# Side-chain swaps in a minibinder against Acidaminococcus glutaredoxin

Target glutaredoxin: MPPLFFAEKETVMKSFTMFGSHVCPDTIAAMCILDKKGLSYTYKDITGTMIFLKEFLHLRDSREDFQAVKEGGYVGIPCFLFEDGSLTFSVEEAIVWSGKAK

Starting minibinder: GGKESSSEIEEILERFFKRLKKLLREVRRVRKKMKKKPNKKTRREKRRLLRKLRRFKRRFMRKMRNSPYPDTEEARMMLFLMDLAMQYLQQ

The predicted pose of the binder on its target:
């Protein structure tokens, strides 16, 4: 049985996925911030493969979080999705959420 | 017919997505050059790439307009991403 000692630390970091694009300035800025803080995350470039684009569109179409984004005429990236389903468009919120123990 | 063939639209979208992906890699490369070396050569590269993106967008819009199902979420998002890339290149 593999040990799960990381999960037993008091400061267990929540993992998240960032949807973005390498031609989106806000995505690039968020990556710089996350890299400087030494955080690891899963990056899905919606301009890198049709699979990620379709995954993002499913999310964008099904989540109410995107209602204001769609009304404002924005793509909705970067977008930070946590395993518990929590979603934010703010890298600052994602950093805070990633540091909270569950 | 009455039922849209999703394989026809998917094929069109996949072909254009492959090309778009290539153009966006060029956008990132040129943008990095412009930030590092803002000179006449990199400004010329920017203008050429903007023209390529505009031509690509027109060709994509024409293809979608002439397709059996011209208004998909994927097509709308691809247009958004083309516009985003052009904005990024001009910043």
């Amino acid at each position: 049985m593999p040990p799960l000692f990381f999960a037993e630390k008091e400061t267990v970091m929540k993992s998240f996925t960032m949807f973005g694009s390498h031609v989106c300035p806000d995505t690039i800025a968020a990556m710089c911030i996350l890299d400087k803080k030494g955080l690891s995350y899963t990056y899905k470039d919606i301009t890198g493969t049709m699979i990620f684009l379709k995954e993002f569109l499913h999310l964008r179409d099904s989540r109410e979080d995107f209602q204001a984004v769609k009304e404002g005429g924005y793509v909705g990236i970067p977008c930070f999705l946590f395993e518990d389903g929590s979603l934010t468009f703010s890298v600052e919120e994602a950093i805070v959420w990633s540091g909270k123990a569950k | 017919g009455g039922k849209e063939s999703s394989s026809e639209i998917e094929e069109i979208l996949e072909r254009f997505f492959k090309r778009l992906k290539k153009l966006l890699r060029e956008v990132r490369r040129v943008r990095k050059k412009m930030k590092k070396k803002p000179n006449k050569k990199t400004r010329r590269e920017k203008r050429r790439l903007l023209r390529k993106l505009r031509r690509f967008k027109r060709r994509f819009m024409r293809k979608m307009r002439n397709s059996p199902y011209p208004d998909t979420e994927e097509a709308r998002m691809m247009l958004f991403l083309m516009d985003l890339a052009m904005q990024y290149l001009q910043q």

Every structure here is predicted, and every binding outcome is inferred from those predictions rather than measured.

## R28N, E74M, M77Y and L81V

Problem: In binder helix 1, Arg28 touches target His22. In helix 3, Glu74 meets target Met50 and Leu57, Met77 meets target Leu53, Leu57, Arg60 and Val75, and Leu81 meets target Ile46 and Thr47. What does swapping all four do?

Solution: The variant is predicted to bind far worse and has no reliable pose. Disturbed hydrophobic packing is plausible, but no single swap can be blamed. The starting sequence remains the working design.

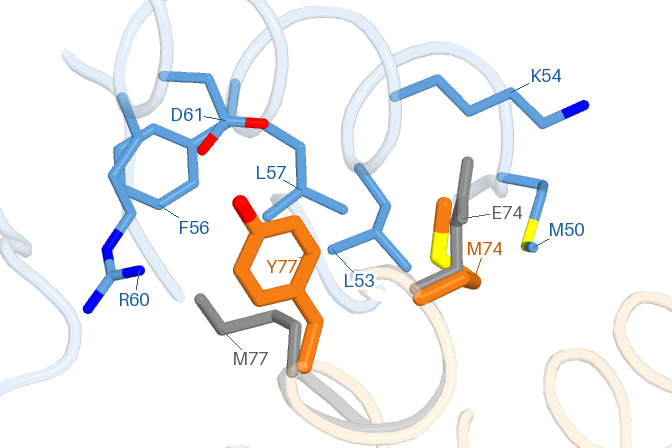
M77Y and E74M are overlaid on the earlier pose, with old side chains gray, new ones orange and target residues, including Met50, Leu53 and Leu57, blue. Each close-up shows one of several predicted models, with close polar atoms joined by dashes; the description keeps to bonds found in a majority of the models.

## L13I

Problem: Binder Leu13, in helix 1, grazes target Met50. How does its isomer isoleucine fare?

Solution: The swap is predicted to diminish binding. Ile13 rests more fully against Met50, so the contacts do not explain the result.

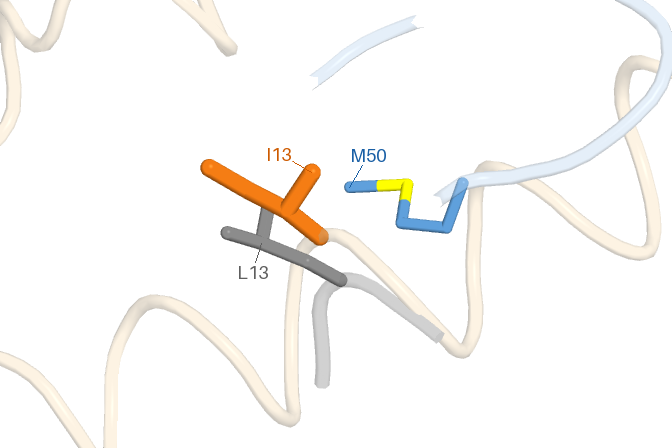
L13I is shown beside target Met50.

## E10W

Problem: Binder Glu10, in helix 1, forms a salt bridge with target Lys54. What happens with tryptophan?

Solution: This is a predicted loss. Trp10 lies against target Met50, and other contacts rearrange, with binder Phe17 and Glu74 leaving target Leu53 and Leu57, respectively. The new packing probably fails to repay the missing charge pair.

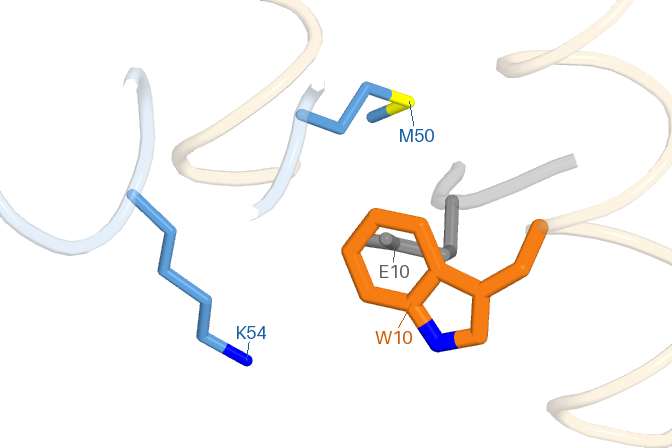
E10W appears with target Met50 and Lys54.

## E14L

Problem: Binder Glu14, in helix 1, leans on target Met50. How does nonpolar leucine compare?

Solution: It is predicted to bind worse. Leu14 only brushes Met50, suggesting that its branched shape fits less well than glutamate's flexible stem.

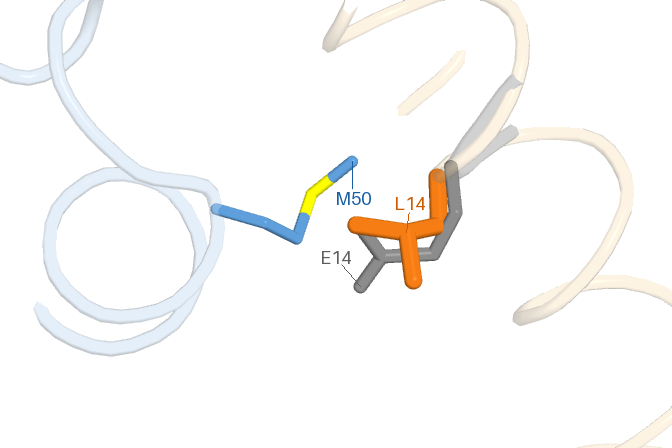
E14L is drawn next to target Met50.

## L81Q

Problem: Binder Leu81 sits against target loop residues Ile46 and Thr47. What does glutamine do here?

Solution: The predicted loss is large, and no dependable pose emerges. This site probably needs a nonpolar side chain, since burying an amide without hydrogen-bond partners is costly.

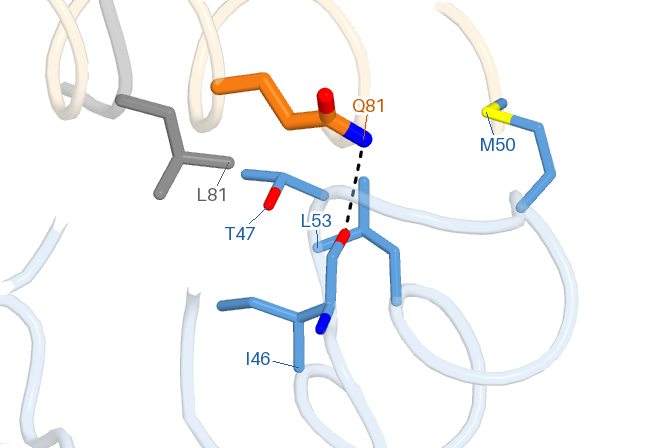
L81Q is shown among target Ile46, Thr47, Met50 and Leu53.

## M77I

Problem: Binder Met77 spans target Leu53, Leu57, Arg60 and Val75. What follows from substituting isoleucine?

Solution: The swap is predicted to diminish binding sharply. Ile77 keeps only Leu53 and Leu57, and binder Phe80 loses target Gly73. Methionine's longer, unbranched chain likely lets it reach both the target helix and the neighbouring loop.

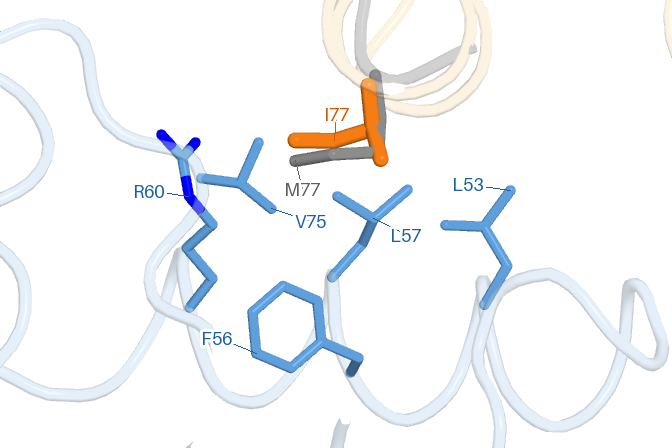
M77I appears with target Leu53, Leu57, Arg60 and Val75.

## E14W, E73N, E74M and L81E

Problem: Binder Glu14 and Glu74 touch target Met50, with Glu74 also on Leu57. Binder Glu73, in helix 3, lies by the like-charged target Asp61, and Leu81 covers target Ile46 and Thr47. How does this combination fare?

Solution: It is predicted to bind far worse and cannot be placed reliably. Given L81Q, a buried charge at position 81 is a likely contributor, though not isolated here.

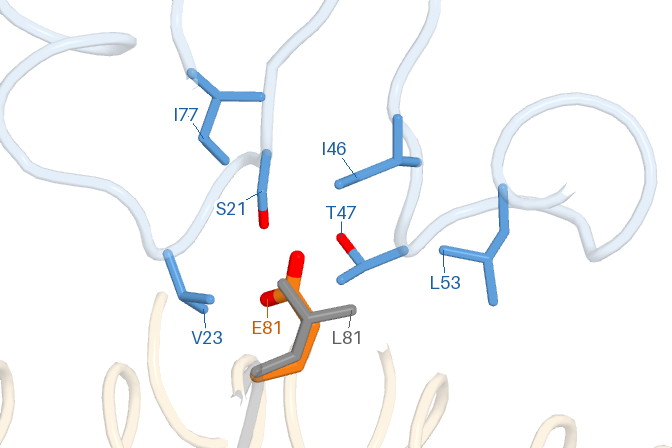
L81E is overlaid on the earlier pose near target Ile46, Thr47 and Leu53.

## E10F, E73D, A85P and Q91S

Problem: Binder Glu10 pairs with target Lys54, and Glu73 touches target Asp61. Binder Ala85 (helix 3) and Gln91 (the tail) skim target Val23 and Pro25, respectively. What is the joint effect?

Solution: A large predicted loss follows. The pose shifts, and none of the new residues holds a steady target contact. Proline may distort helix 3, but the other swaps could also matter.

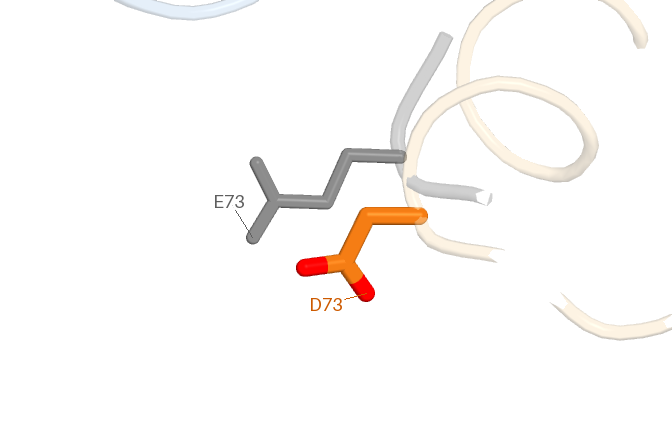
E73D is shown with the old binder laid onto the new pose and no target residue near enough to draw.

## E74Q

Problem: Binder Glu74 lies across target Met50 and Leu57. What does its neutral counterpart do?

Solution: Glutamine is predicted to diminish binding. Gln74 keeps Met50 but loses Leu57, while binder Phe80 leaves target Gly73, which suggests that helix 3 sits less snugly.

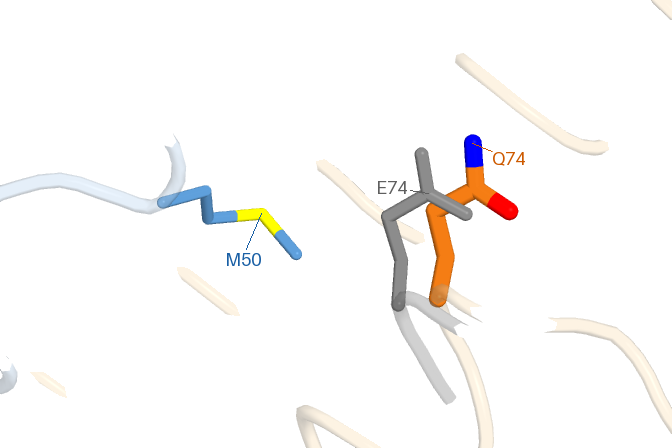
E74Q appears by target Met50, with the old binder laid onto the new pose.

## E14W, L24K, R25T and R28E

Problem: Along binder helix 1, Glu14 touches target Met50, and Leu24 touches target Val23 and Thr47. Binder Arg28 and, faintly, Arg25 meet target His22. What do these swaps bring?

Solution: They bring a large predicted loss, with no trustworthy pose. Lysine's charge beside nonpolar Val23 is one possible cause among several.

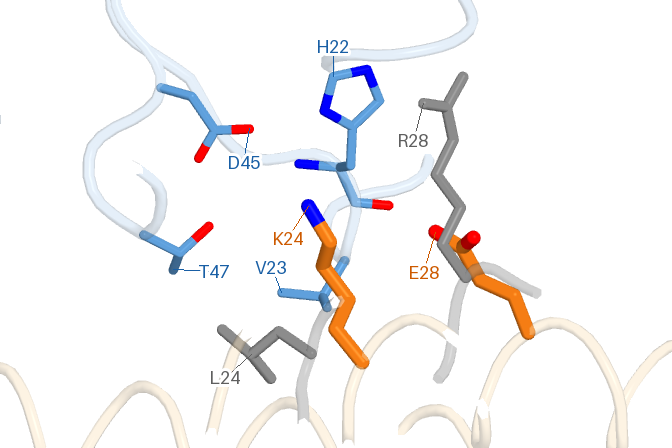
L24K and R28E are drawn with target His22, Val23, Asp45 and Thr47.

## L24V

Problem: Binder Leu24 nestles against target Val23 and Thr47. How does the smaller valine fare?

Solution: The swap is predicted to boost binding and enters the working design. Val24 keeps both contacts, and binder Leu84 now reaches target Val23. A shorter nonpolar side chain may let this target loop settle between the binder's helices.

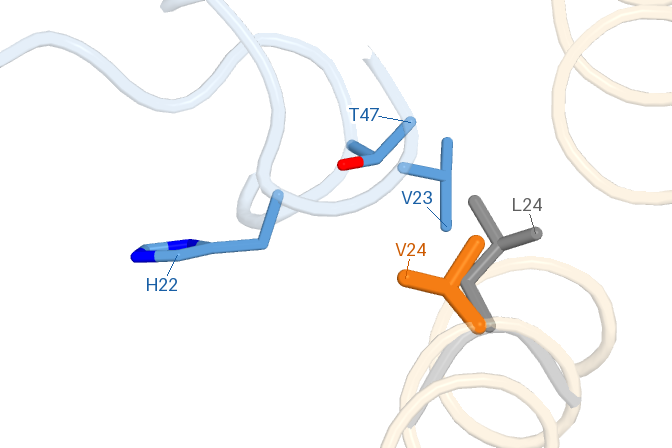
L24V is shown with target His22, Val23 and Thr47.

## E14V, V24I, V27I and R28N

Problem: In binder helix 1, Glu14 now grazes target Met50, Val24 meets target Val23 and Thr47, Val27 meets target Val23, and Arg28 meets target His22. How does this variant compare?

Solution: It is predicted to bind worse. Ile24 adds target His22, but Ile27 has no steady contact, and Val14 and Asn28 only skim their partners. Extra bulk near target Val23 may contribute.

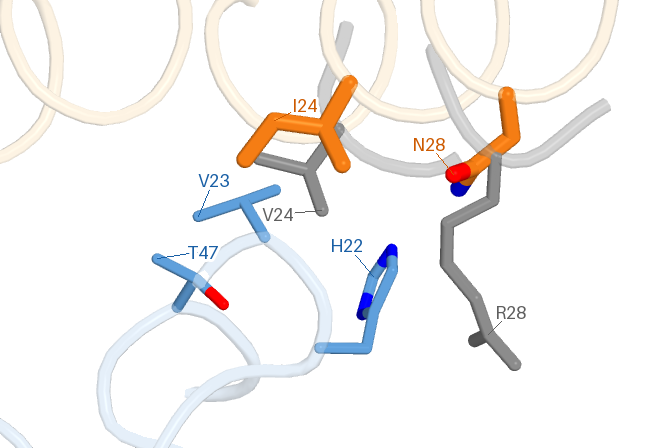
V24I and R28N appear beside target His22, Val23 and Thr47.

## K21R, V24L, L81V and A85N

Problem: Binder Lys21, in helix 1, hydrogen-bonds to the backbone of target Gly48. Binder Val24, Leu81 and Ala85 together cover target Val23, Ile46 and Thr47. What happens when all four change?

Solution: The set is predicted to diminish binding greatly, leaving no credible pose. It undoes L24V and shortens Leu81, both plausible costs, though their shares are unknown.

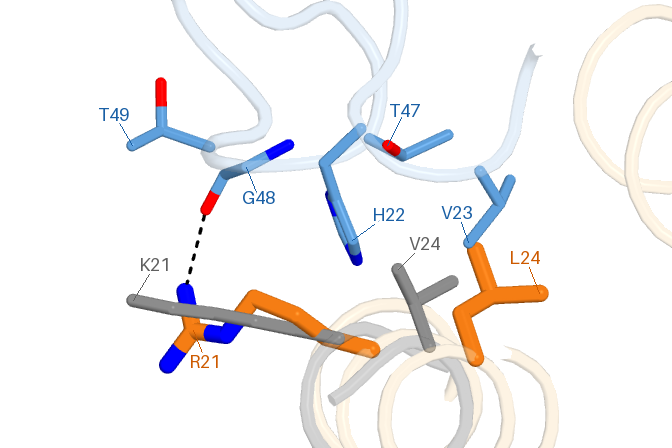
K21R and V24L are shown near target Val23, Thr47 and Gly48.

## K21I, L81V, A85P and Y88P

Problem: Binder Lys21 bonds to target Gly48, Leu81 meets target Ile46 and Thr47, and Ala85 meets target Val23. Late in helix 3, Tyr88 covers target Val23, Pro25 and Ile28. What is the outcome?

Solution: The variant is predicted to bind far worse, and its placement is uncertain. Two prolines probably disrupt the helix, and isoleucine cannot make lysine's side-chain hydrogen bond.

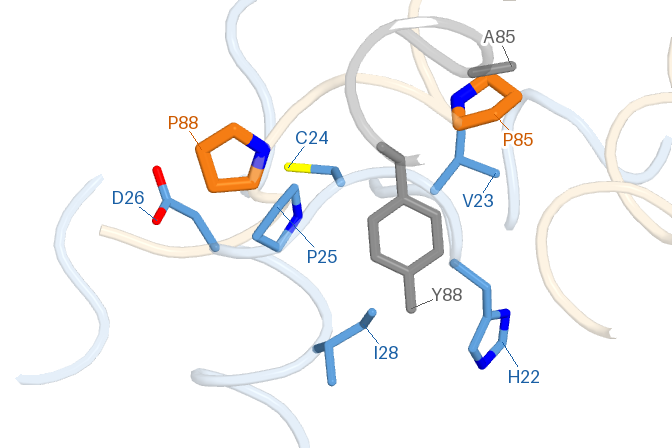
Y88P and A85P are overlaid on the earlier pose by target Val23, Pro25 and Ile28.

## N66E, E73S, F80M and L84M

Problem: Binder Asn66, in helix 2, has no steady target partner. In helix 3, Glu73 now forms a salt bridge with target Arg60, Phe80 touches target Gly73 and Val75, and Leu84 touches target Val23 and Cys24. How do these swaps fare?

Solution: They give a predicted gain, and all four join the working design. Ser73 hydrogen-bonds to target Asp61, Met80 meets target Tyr74 and Val75, and Met84 adds target Val75 and Ile77. Glu66 remains unengaged. Flexible methionines may follow the target loops more closely, but the credit belongs to the set.

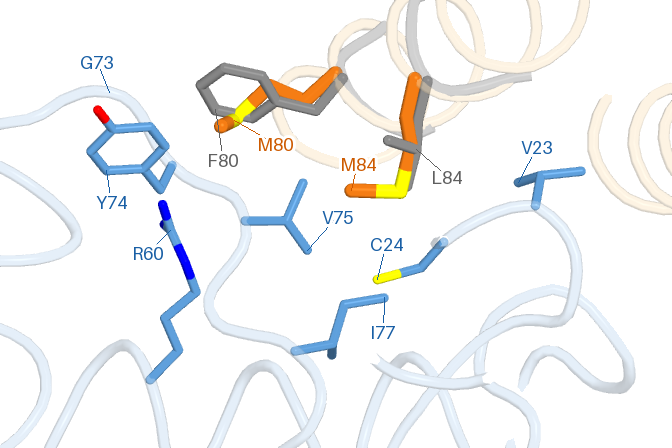
L84M and F80M appear among target Val23, Cys24, Tyr74, Val75 and Ile77.

## E74F

Problem: Binder Glu74 still rests on target Met50 and Leu57. What does an aromatic ring change?

Solution: Predicted binding is about the same, so Glu74 stays. Phe74 keeps both partners and adds target Leu53 and Lys54. Binder Leu81 gains Leu53 as Met77 loses it, and Ala85 leaves target Val23, so the changes may cancel.

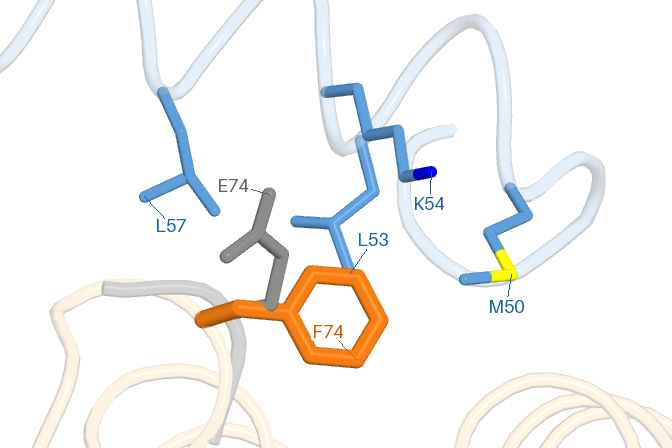
E74F is drawn with target Met50, Leu53, Lys54 and Leu57.

## F17H

Problem: Binder Phe17, in helix 1, lies over target Thr47, Gly48, Thr49, Met50 and Leu53. How does histidine compare?

Solution: The swap leaves predicted binding essentially level and is not carried forward. His17 loses only Leu53 and hydrogen-bonds to the backbone of target Ile46, which may offset the reduced packing.

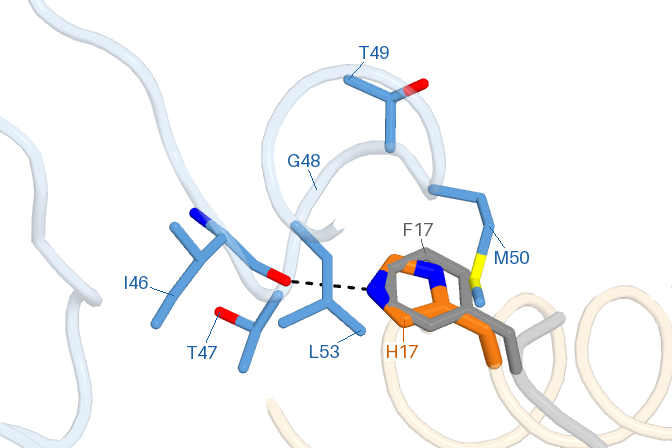
F17H is shown along target Ile46 to Met50, with Leu53.

## E10D, M77Q, M80F and A85Y

Problem: Binder Glu10 pairs with target Lys54, and Met77 spans target Leu53, Leu57, Arg60 and Val75. Binder Met80 meets target Tyr74 and Val75, and Ala85 meets target Val23. What does this set do?

Solution: It is predicted to bind far worse, with no convincing pose. Polarity at position 77 or crowding at 85 could be responsible, but neither is tested alone.

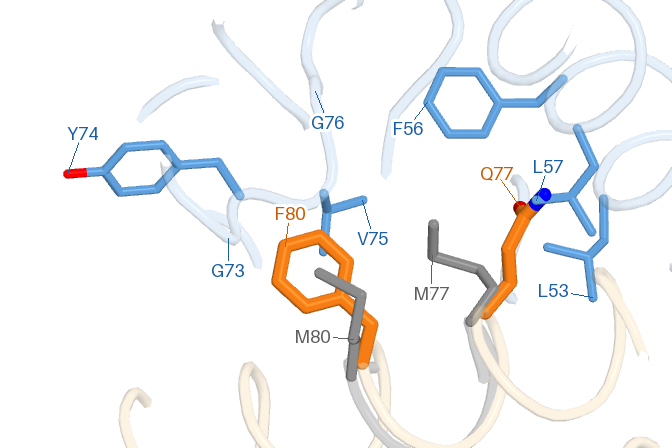
M77Q and M80F are overlaid on the earlier pose near target Leu53, Leu57, Tyr74 and Val75.

## F17V, R28H, M77V and Y88N

Problem: Binder Phe17 covers target Thr47 to Met50 and Leu53, and Arg28 touches target His22. Binder Met77 reaches from target Leu53 across to Val75, and Tyr88 covers target Val23, Pro25 and Ile28. What results?

Solution: The predicted loss is large. Val17 keeps only target Thr49 and Met50, and Val77 only target Leu57 and Arg60. His28 and Asn88 hydrogen-bond to the target backbone at His22 and Val23, respectively, apparently too little to replace the lost packing.

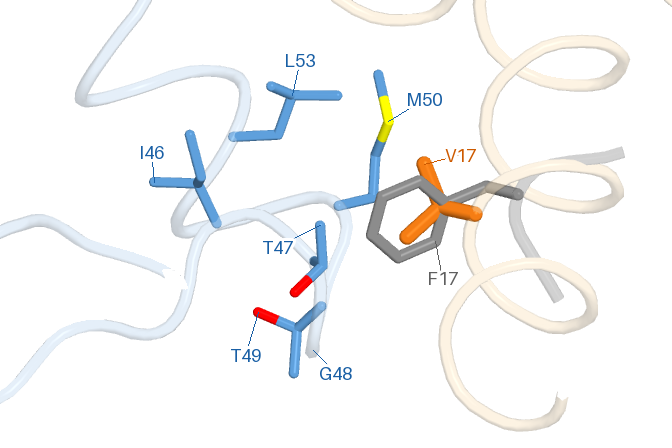
F17V appears with target Ile46 to Met50 and Leu53.

## The final design

The best design overall carries L24V, N66E, E73S, F80M and L84M, and is predicted to bind far better than the start, with a confidently modelled interface.

Final sequence: GGKESSSEIEEILERFFKRLKKLVREVRRVRKKMKKKPNKKTRREKRRLLRKLRRFKRRFMRKMRESPYPDTSEARMMLMLMDMAMQYLQQ

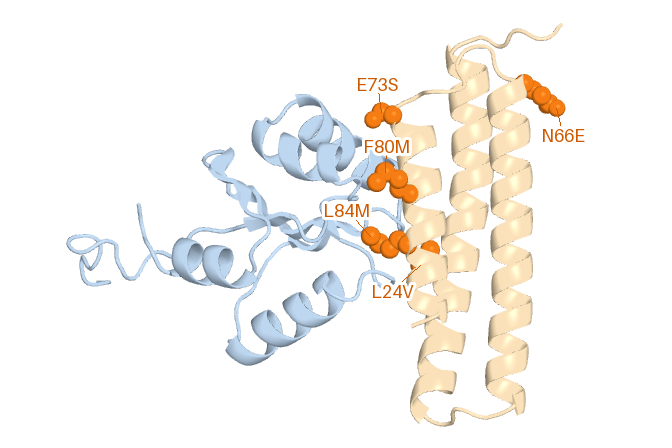
The final complex shows the target in pale blue and the binder in pale orange, with side chains that differ from the start as orange spheres.

## What this target wants from a binder

The predictions favor a closely fitted, largely nonpolar face on binder helices 1 and 3. Single swaps point most strongly to a long, flexible Met77, reaching target Leu53, Leu57, Arg60 and Val75, and to a hydrophobic Leu81 against target Ile46 and Thr47. Compact Val24 suits target Val23 and Thr47. Met80, Met84 and the hydrogen-bonding Ser73 are favored as part of a group.

Position 17 accepts either ring tried, phenylalanine or histidine, and position 74 accepts glutamate or phenylalanine, both of which reach target Leu57. The predictions also favor keeping Glu10 paired with target Lys54, and Leu13 and Glu14 beside target Met50. Binder Lys21, Ala85 and Tyr88 contact the target loops, but were changed only in combinations.

Swaps to avoid include polar residues at 81, short branched ones at 77 and, probably, prolines in helix 3. An added contact or a greasier side chain does not by itself bring a predicted gain.